# Nanobody mutations against a tetratricopeptide repeat-containing protein

The target is a tetratricopeptide repeat-containing protein from Sporomusaceae; the sequence shown may be one domain of it.

Target, numbered sequentially: MLTQEEYQQWIADVRENHFPLSEIIVADMNNWRHRSILARALFRVRKYAPAIELFKSIIDVEVNTEEKDCFTLSEVEDKVWCLTELAMCLWKVTRKRKEALSYCREALLFIDRYPNQFNFMDKCEVWSEIQDFIFFTSKKKIRKGKK

Starting nanobody, the first parent, also numbered sequentially: QVQLQESGGGLVQAGGSLRLSCAASGGTSSIKNMAWFRQAPGKAREFAAGINLRYGIIDYEDSVKGRFTISRDNAKNTMYLQMNSLKPEDTAVYYCAANPRFSFFLIENEDEVDYWGKGTQVTVSS

Modelled complex:
Amino acid sequence: MLTQEEYQQWIADVRENHFPLSEIIVADMNNWRHRSILARALFRVRKYAPAIELFKSIIDVEVNTEEKDCFTLSEVEDKVWCLTELAMCLWKVTRKRKEALSYCREALLFIDRYPNQFNFMDKCEVWSEIQDFIFFTSKKKIRKGKK
Amino acid sequence: QVQLQESGGGLVQAGGSLRLSCAASGGTSSIKNMAWFRQAPGKAREFAAGINLRYGIIDYEDSVKGRFTISRDNAKNTMYLQMNSLKPEDTAVYYCAANPRFSFFLIENEDEVDYWGKGTQVTVSS
Repeated sequence: MLTQEEYQQWIADVRENHFPLSEIIVADMNNWRHRSILARALFRVRKYAPAIELFKSIIDVEVNTEEKDCFTLSEVEDKVWCLTELAMCLWKVTRKRKEALSYCREALLFIDRYPNQFNFMDKCEVWSEIQDFIFFTSKKKIRKGKK
Repeated sequence: QVQLQESGGGLVQAGGSLRLSCAASGGTSSIKNMAWFRQAPGKAREFAAGINLRYGIIDYEDSVKGRFTISRDNAKNTMYLQMNSLKPEDTAVYYCAANPRFSFFLIENEDEVDYWGKGTQVTVSS
């Protein structure tokens, strides 16, 4: 169970690693949109275990496609990035593809199901990140002297 | 195809400084991450410092934090490693590394590298 003390420590960890993060946009640990912002910041400062915990608390939330809120990303966009970055975090920690790929495939299904929830450039960016990750993690390691 | 060339290695006394350079050429607009790795005699090649070029996110291996500074000159497609307060334990071949992937995903391990330089020797005498 996530505690307020742990959550506040993770906000502090991000700021101590000089990643710009407004405390207002992550203040409410009961709001999954705040948790997604903190999780993505934790990933960028290489705090993978906390990031995974927050991402996993988000991936089963039902998205609202009917109402706009005050966040830059739509709920669909936010969830797609959470799935994608969760896959990356899990691979970083475990090097295991199977679970990471399942989240990538779910992200691609969301993109296909809700195409109008993305602006074109943001859709292209997340799609490309997913495809690059899938391709990179599927290839055999190349030893010295090979391309 | 991206090519990486290190320079700036050499012999220095303990407590001294060196500045390494890594010049990138050939398709460099696709590079998203760069890093320095080092291989001490008889040891595995390991991460020393890394930079994400899109967001400027930087990280260092613990033993070099505070002494080494990674930076980049976009106009010259060149990454630098300023190494201060050098110790004999810093003696290694230093390799430039790069990849064209993962906008948010720092290079931390060899299996995340697409392009390697040939390496430059740094020797720190006591």

All structures and outcomes below were computed by models; none was measured in an experiment.

## F102V

This mutation was in CDR3 of the binder. In the parent, F102 packed against the target's M88, D132, F133 and F136, a largely greasy patch on its helices. V102 kept the hydrophobic character but gave up the ring and much of the bulk. The mutant was far inferior by the score, and the parent stayed. No reliable placement was predicted for V102, so its contacts can't be read. The smaller side chain probably filled the patch poorly.

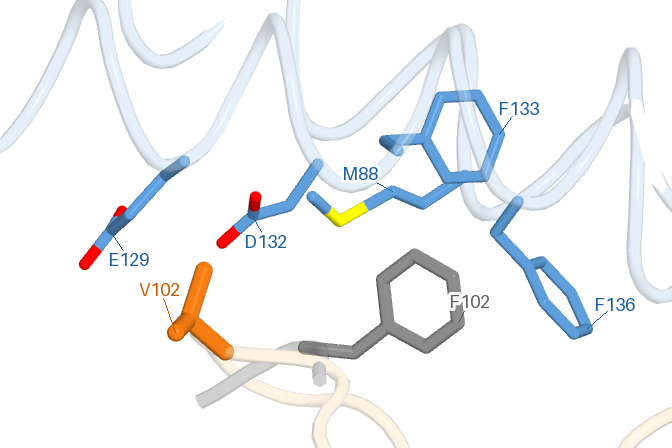
Close-up of F102V, with the old side chain in gray, the new one in orange and target residues M88, E129, D132, F133 and F136 in blue. Dashes in these pictures mark polar contacts in a single prediction; the text counts only contacts that most of the models share.

## L106P

L106, also in CDR3, packed on the target's loop residue R46, while its backbone hydrogen-bonded to K92. Proline has a rigid ring and no backbone N–H. Predicted binding was greatly reduced, and the parent was kept. The mutant's pose was too uncertain to show what P106 touched. A likely reason is that proline disturbed the local backbone on which the K92 contact depended.

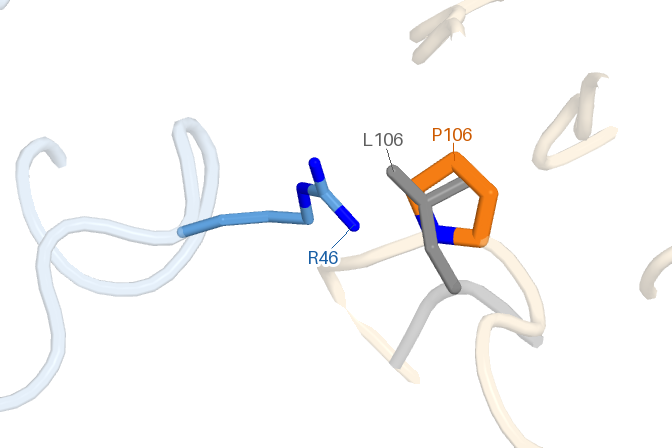
Close-up of L106P, laid onto the earlier design's pose, with target residue R46.

## D59S + R101K + N109F + E112D

Here four positions changed together. In CDR2, D59 packed on and formed a salt bridge with the target's R46. In CDR3, R101 packed on F135 and F136 despite lying near the like-charged K139; N109 only grazed R95; and E112 packed on W91 and K92 while forming salt bridges with K92 and R95. The combination was predicted to be strongly deleterious, so the parent was unchanged. None of the new side chains had a dependable modelled position. Losing the D59 charge opposite R46 may have contributed, but the four effects can't be separated.

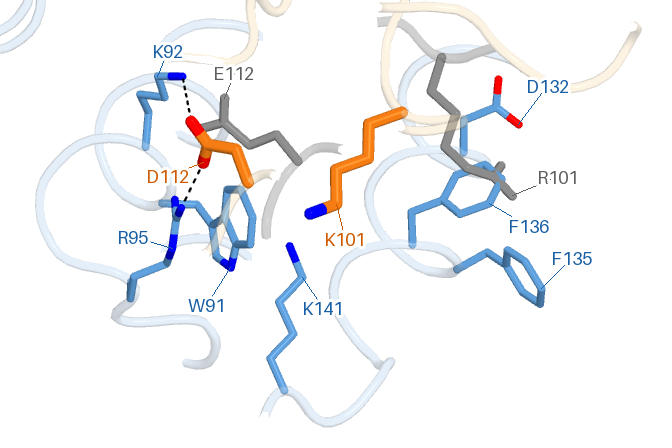
Close-up of E112D and R101K, with target residues W91, K92, R95, D132, F135, F136 and K141.

## D111N

D111 in CDR3 formed a salt bridge with R95, a loop residue of the target. Asparagine is nearly the same size but carries no charge. This mutant was a much poorer predicted binder, and the parent remained in place. Where N111 would sit was not confidently predicted. Because size hardly changed, the lost negative charge opposite R95 is the most plausible cause.

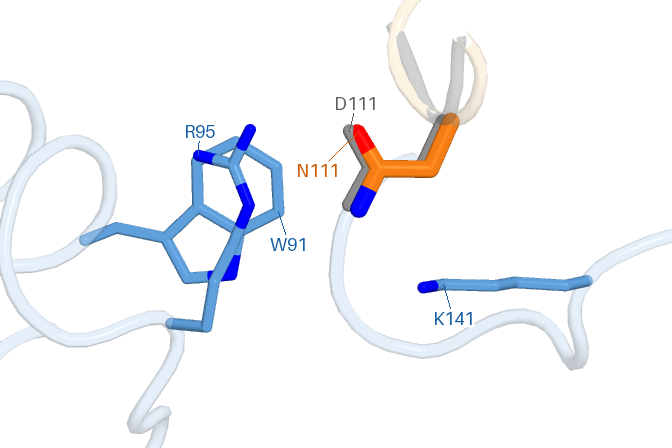
Close-up of D111N, laid onto the earlier design's pose, with target residues W91, R95 and K141.

## F102M + F104Q + F105Y + E112V

This mutant altered three CDR3 phenylalanines and a glutamate. F102 packed on M88, D132, F133 and F136; F104 on R44 and W81; and F105 on M88, W91 and K92. E112 packed on W91 and K92 and made salt bridges with K92 and R95. Predicted affinity was far lower, and the parent stayed. The model gave no trustworthy view of the replacements. Less aromatic surface and one fewer negative charge would both be expected to hurt, though the result doesn't say which mutation mattered most.

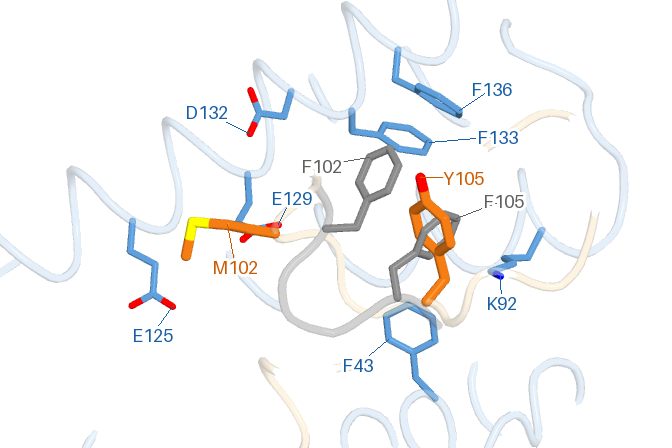
Close-up of F102M and F105Y, laid onto the earlier design's pose, with target residues F43, K92, E125, E129, D132, F133 and F136.

## F104W

F104 lay against the target's helix residues R44 and W81. Tryptophan kept an aromatic surface but made it larger. The mutant was inferior by the score, by a plain rather than a large margin, and was not carried forward. W104's contacts could not be assigned with confidence. Its extra bulk may have fitted poorly in a space that suited phenylalanine.

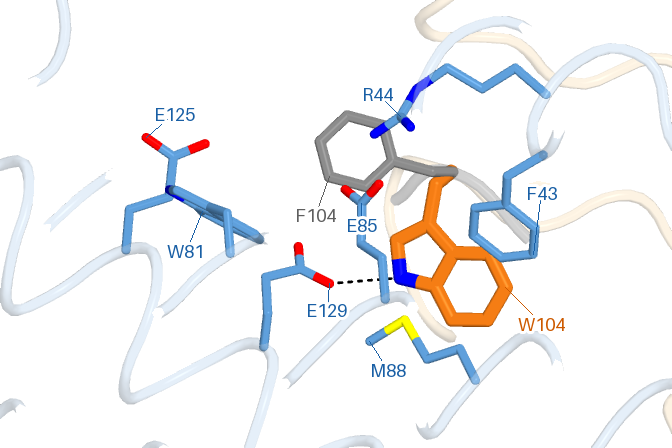
Close-up of F104W, with target residues F43, R44, W81, E85, M88, E125 and E129.

## E108M

In CDR3, E108 packed on R46, formed salt bridges with R46 and K92, and hydrogen-bonded to Y48. Methionine is of similar length but uncharged and hydrophobic. The mutation was predicted to be severely deleterious, and the parent was retained. The new residue had no well-defined computed pose. Loss of a negative charge facing two basic target residues is the likeliest explanation.

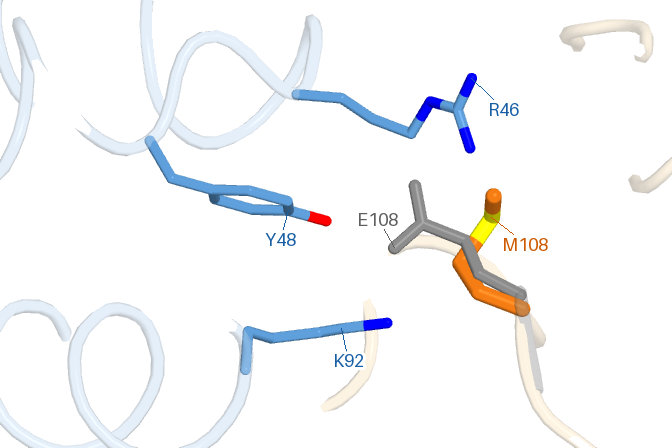
Close-up of E108M, laid onto the earlier design's pose, with target residues R46, Y48 and K92.

## N109R

N109 made only slight contact with the target's R95. Arginine brought a much longer side chain and a positive charge. This mutant was superior by the score and became the new parent. R109 packed along R95 even though the two charges are alike, and F104 gained packing on F43. The added contact surface may have outweighed the repulsion, but these contacts don't fully explain the gain.

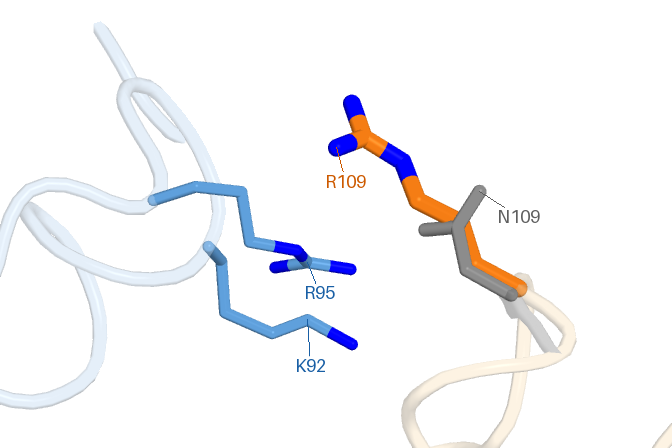
Close-up of N109R, with target residues K92 and R95.

## K32R + F102Y + L106P + D111G

In the R109 parent, K32 of CDR1 had no steady target contact. F102 packed on F133 and F136, L106 packed on R46 with its backbone hydrogen-bonded to K92, and D111 formed a salt bridge with R95. Changing all four made a far poorer predicted binder, so the parent was kept. No new contact could be read reliably. L106P and D111G brought back a proline and removed an acid at positions where single mutations had already scored far worse, which probably accounts for much of the loss.

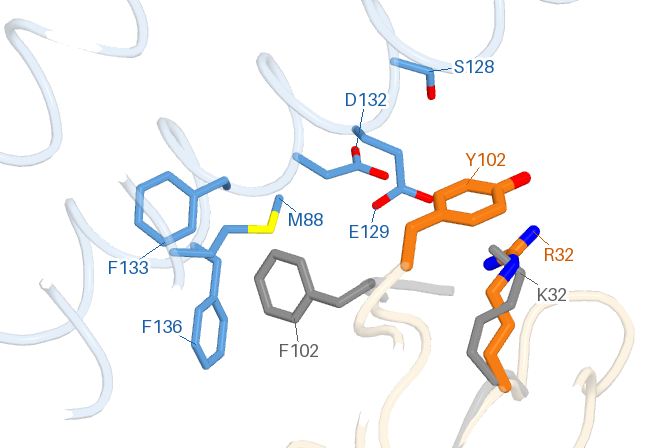
Close-up of F102Y and K32R, laid onto the earlier design's pose, with target residues M88, S128, E129, D132, F133 and F136.

## F102Y

This mutation tested tyrosine alone at position 102, where F102 packed on F133 and F136. It kept the ring and added a hydroxyl. Predicted binding was greatly reduced, and the parent stood. Y102 was modelled against W81 and E129 instead, and F104 lost its packing on E129. The polar hydroxyl may have been unwelcome beside the two target phenylalanines in this setting.

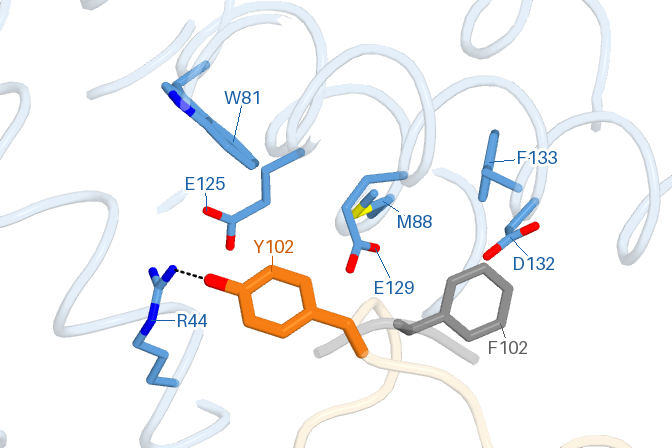
Close-up of F102Y, with target residues R44, W81, M88, E125, E129, D132 and F133.

## F102M

With F102 again packed on F133 and F136 in the parent, methionine offered a flexible, hydrophobic side chain without a ring. By the score the mutant was plainly inferior, and the parent did not change. M102 packed on E129 only. The hydrogen bond from S103 to E129 disappeared, as did F104's packing on E129. Replacing aromatic contacts with one against an acidic residue is a reasonable explanation.

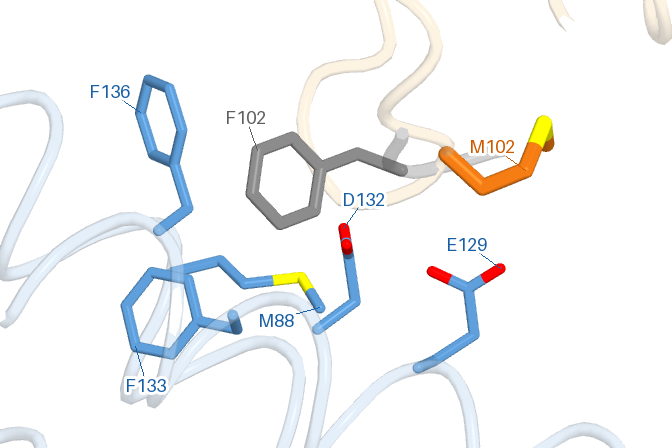
Close-up of F102M, with target residues M88, E129, D132, F133 and F136.

## D111T

D111 still formed its salt bridge with the target's R95. Threonine is polar but neutral. The mutant fared far worse in predicted binding and was set aside. T111 had no pose firm enough to interpret. As with asparagine, the missing negative charge is the probable reason.

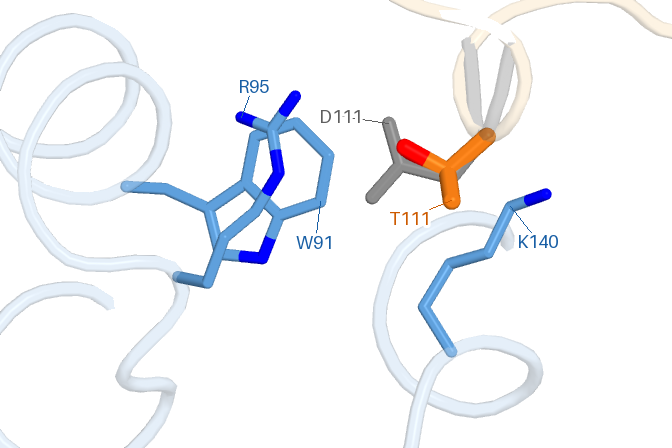
Close-up of D111T, laid onto the earlier design's pose, with target residues W91, R95 and K140.

## D111Y

The same D111–R95 salt bridge was at stake when tyrosine, large and aromatic, took this place. Predicted affinity was much lower, and the parent carried on. Y111's contacts were likewise unresolved. An aromatic ring can lie well against arginine, but here it apparently did not make up for the lost charge.

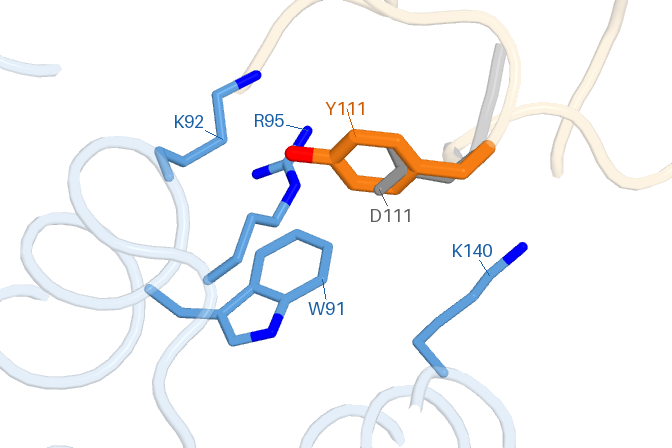
Close-up of D111Y, laid onto the earlier design's pose, with target residues W91, K92, R95 and K140.

## I58T + P100N + R101V + F102Y

I58 in CDR2 and P100 in CDR3 had no steady target contact. R101 packed on F136 near the like-charged K139, and F102 packed on F133 and F136. The four mutations together gave a better predicted binder, which became the new parent. Y102 now packed on F43, W81, E85, M88 and E129 and hydrogen-bonded to E85. V101 kept its packing on F136, N100 grazed D132, and T58 touched nothing steadily. K32 gained salt bridges with E129 and D132, while F104 lost packing on F43, W81 and E85. Y102's wider contacts may have helped, but F102Y alone had failed, so the gain belongs to the combination.

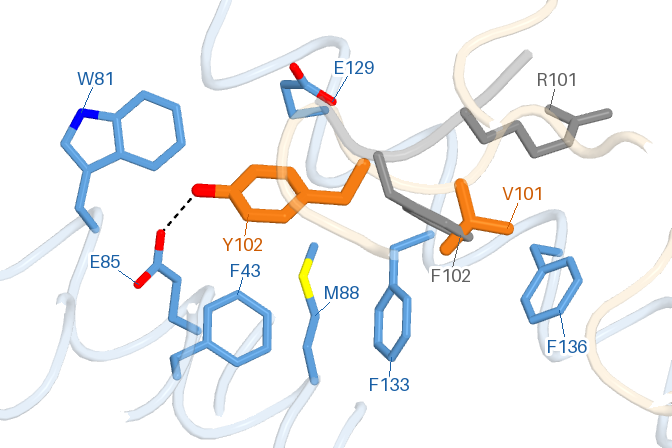
Close-up of F102Y and R101V, with target residues F43, W81, E85, M88, E129, F133 and F136.

## L106F

In this parent, L106 still packed on R46, with its backbone hydrogen-bonded to K92. Phenylalanine added a larger, aromatic side chain. The mutation was predicted to be beneficial and was carried forward. F106 kept both contacts; Y102 gained a hydrogen bond to R44, F104 packed on F43 and F105 on M88. S103 lost its hydrogen bonds to E129, and E108 its salt bridge with R46. The broader ring may have covered R46 better, though other contacts shifted too.

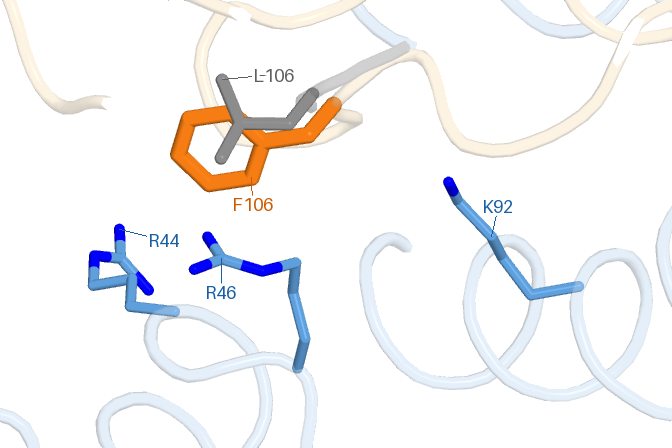
Close-up of L106F, with target residues R44, R46 and K92.

## Y102N

Y102 packed on F43, W81, E85, M88 and E129 and hydrogen-bonded to R44 and E85. Asparagine is polar but small and has no ring. The mutant was far inferior by the score, leaving the parent as it was. N102 touched only M88 and E129, and F105 lost its packing on M88 and F133. Losing the aromatic bulk is the likely cause.

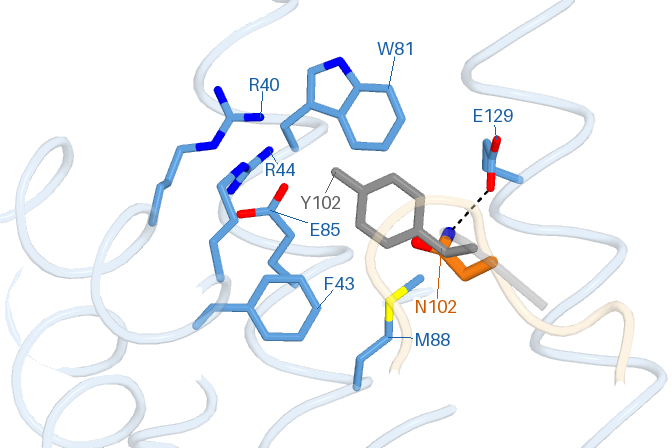
Close-up of Y102N, with target residues R40, F43, R44, W81, E85, M88 and E129.

## F105Y + D111E + D114N + Y115K

F105 packed on M88, W91, K92, F133 and F136. D111 packed on and formed a salt bridge with R95, D114 packed on F136, and Y115 had no steady target contact. Together the mutations were predicted to be strongly deleterious, and the parent held. No dependable contacts emerged for the new residues. D111E kept the charge but lengthened the side chain, so a poorer fit there is possible; the combination can't settle it.

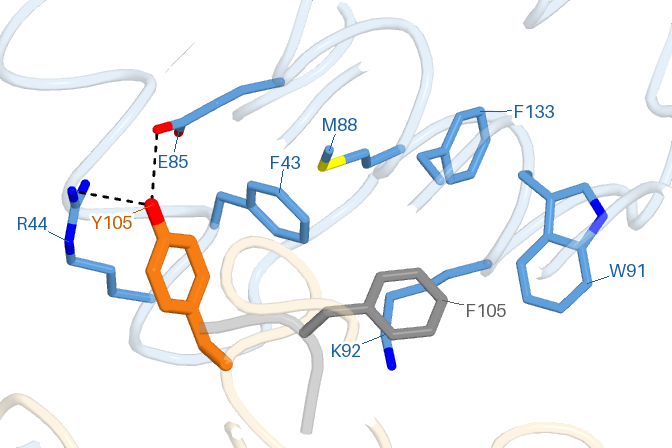
Close-up of F105Y, with target residues F43, R44, E85, M88, W91, K92 and F133.

## D59T + F104W + F105W + F106L

D59 packed on and formed a salt bridge with R46. F104 packed on F43 and R44; F105 on M88, W91, K92, F133 and F136; and F106 on R46, with its backbone hydrogen-bonded to K92. This mutant was plainly inferior by the score and was not adopted. T59 kept only a hydrogen bond to R46, W104 lost F43, and W105 lost F136. L106 retained both contacts. S103 regained a hydrogen bond to E129 and E108 its salt bridge with R46, while E112 lost its packing on R95. The lost charge at position 59 may have contributed, but no single mutation can be blamed.

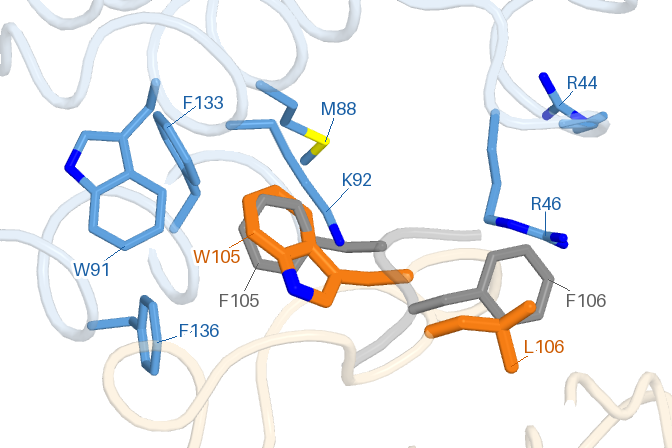
Close-up of F105W and F106L, with target residues R44, R46, M88, W91, K92, F133 and F136.

## The overall best design

The L106F mutant remained the best. It carries I58T, P100N, R101V, F102Y, L106F and N109R, and is far superior to the starting nanobody by the score.

Final nanobody: QVQLQESGGGLVQAGGSLRLSCAASGGTSSIKNMAWFRQAPGKAREFAAGINLRYGITDYEDSVKGRFTISRDNAKNTMYLQMNSLKPEDTAVYYCAANNVYSFFFIEREDEVDYWGKGTQVTVSS

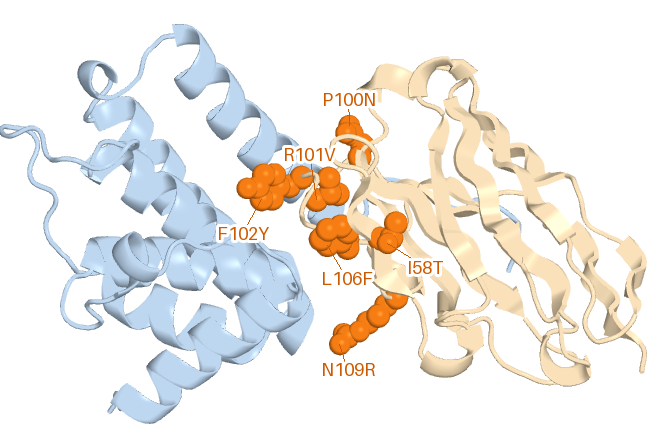
The whole final complex, with the target in pale blue, the binder in pale orange and the side chains that differ from the start as orange spheres.

## What this target wants from a binder

The predictions favor a CDR3 that joins aromatic side chains to acidic ones. Position 102 needs an aromatic ring over the target's helices: valine, methionine and asparagine all scored worse. Tyrosine succeeded there only alongside I58T, P100N and R101V. Phenylalanine is favored at 104, where tryptophan alone was inferior, and probably at 105, though changes there were tried only in combinations. At 106, phenylalanine surpassed leucine, and proline is best avoided.

The basic residues R46, K92 and R95 call for negative charge. D111 tolerated no neutral replacement tried, and glutamate there remains unresolved because it was tested only in a combination. E108 should stay acidic. Keeping D59 and E112 also seems wise, with less certainty, since neither was tested alone. Arginine at 109 is favored despite facing R95, a reminder that a like-charged neighbor need not rule out a long side chain that packs well.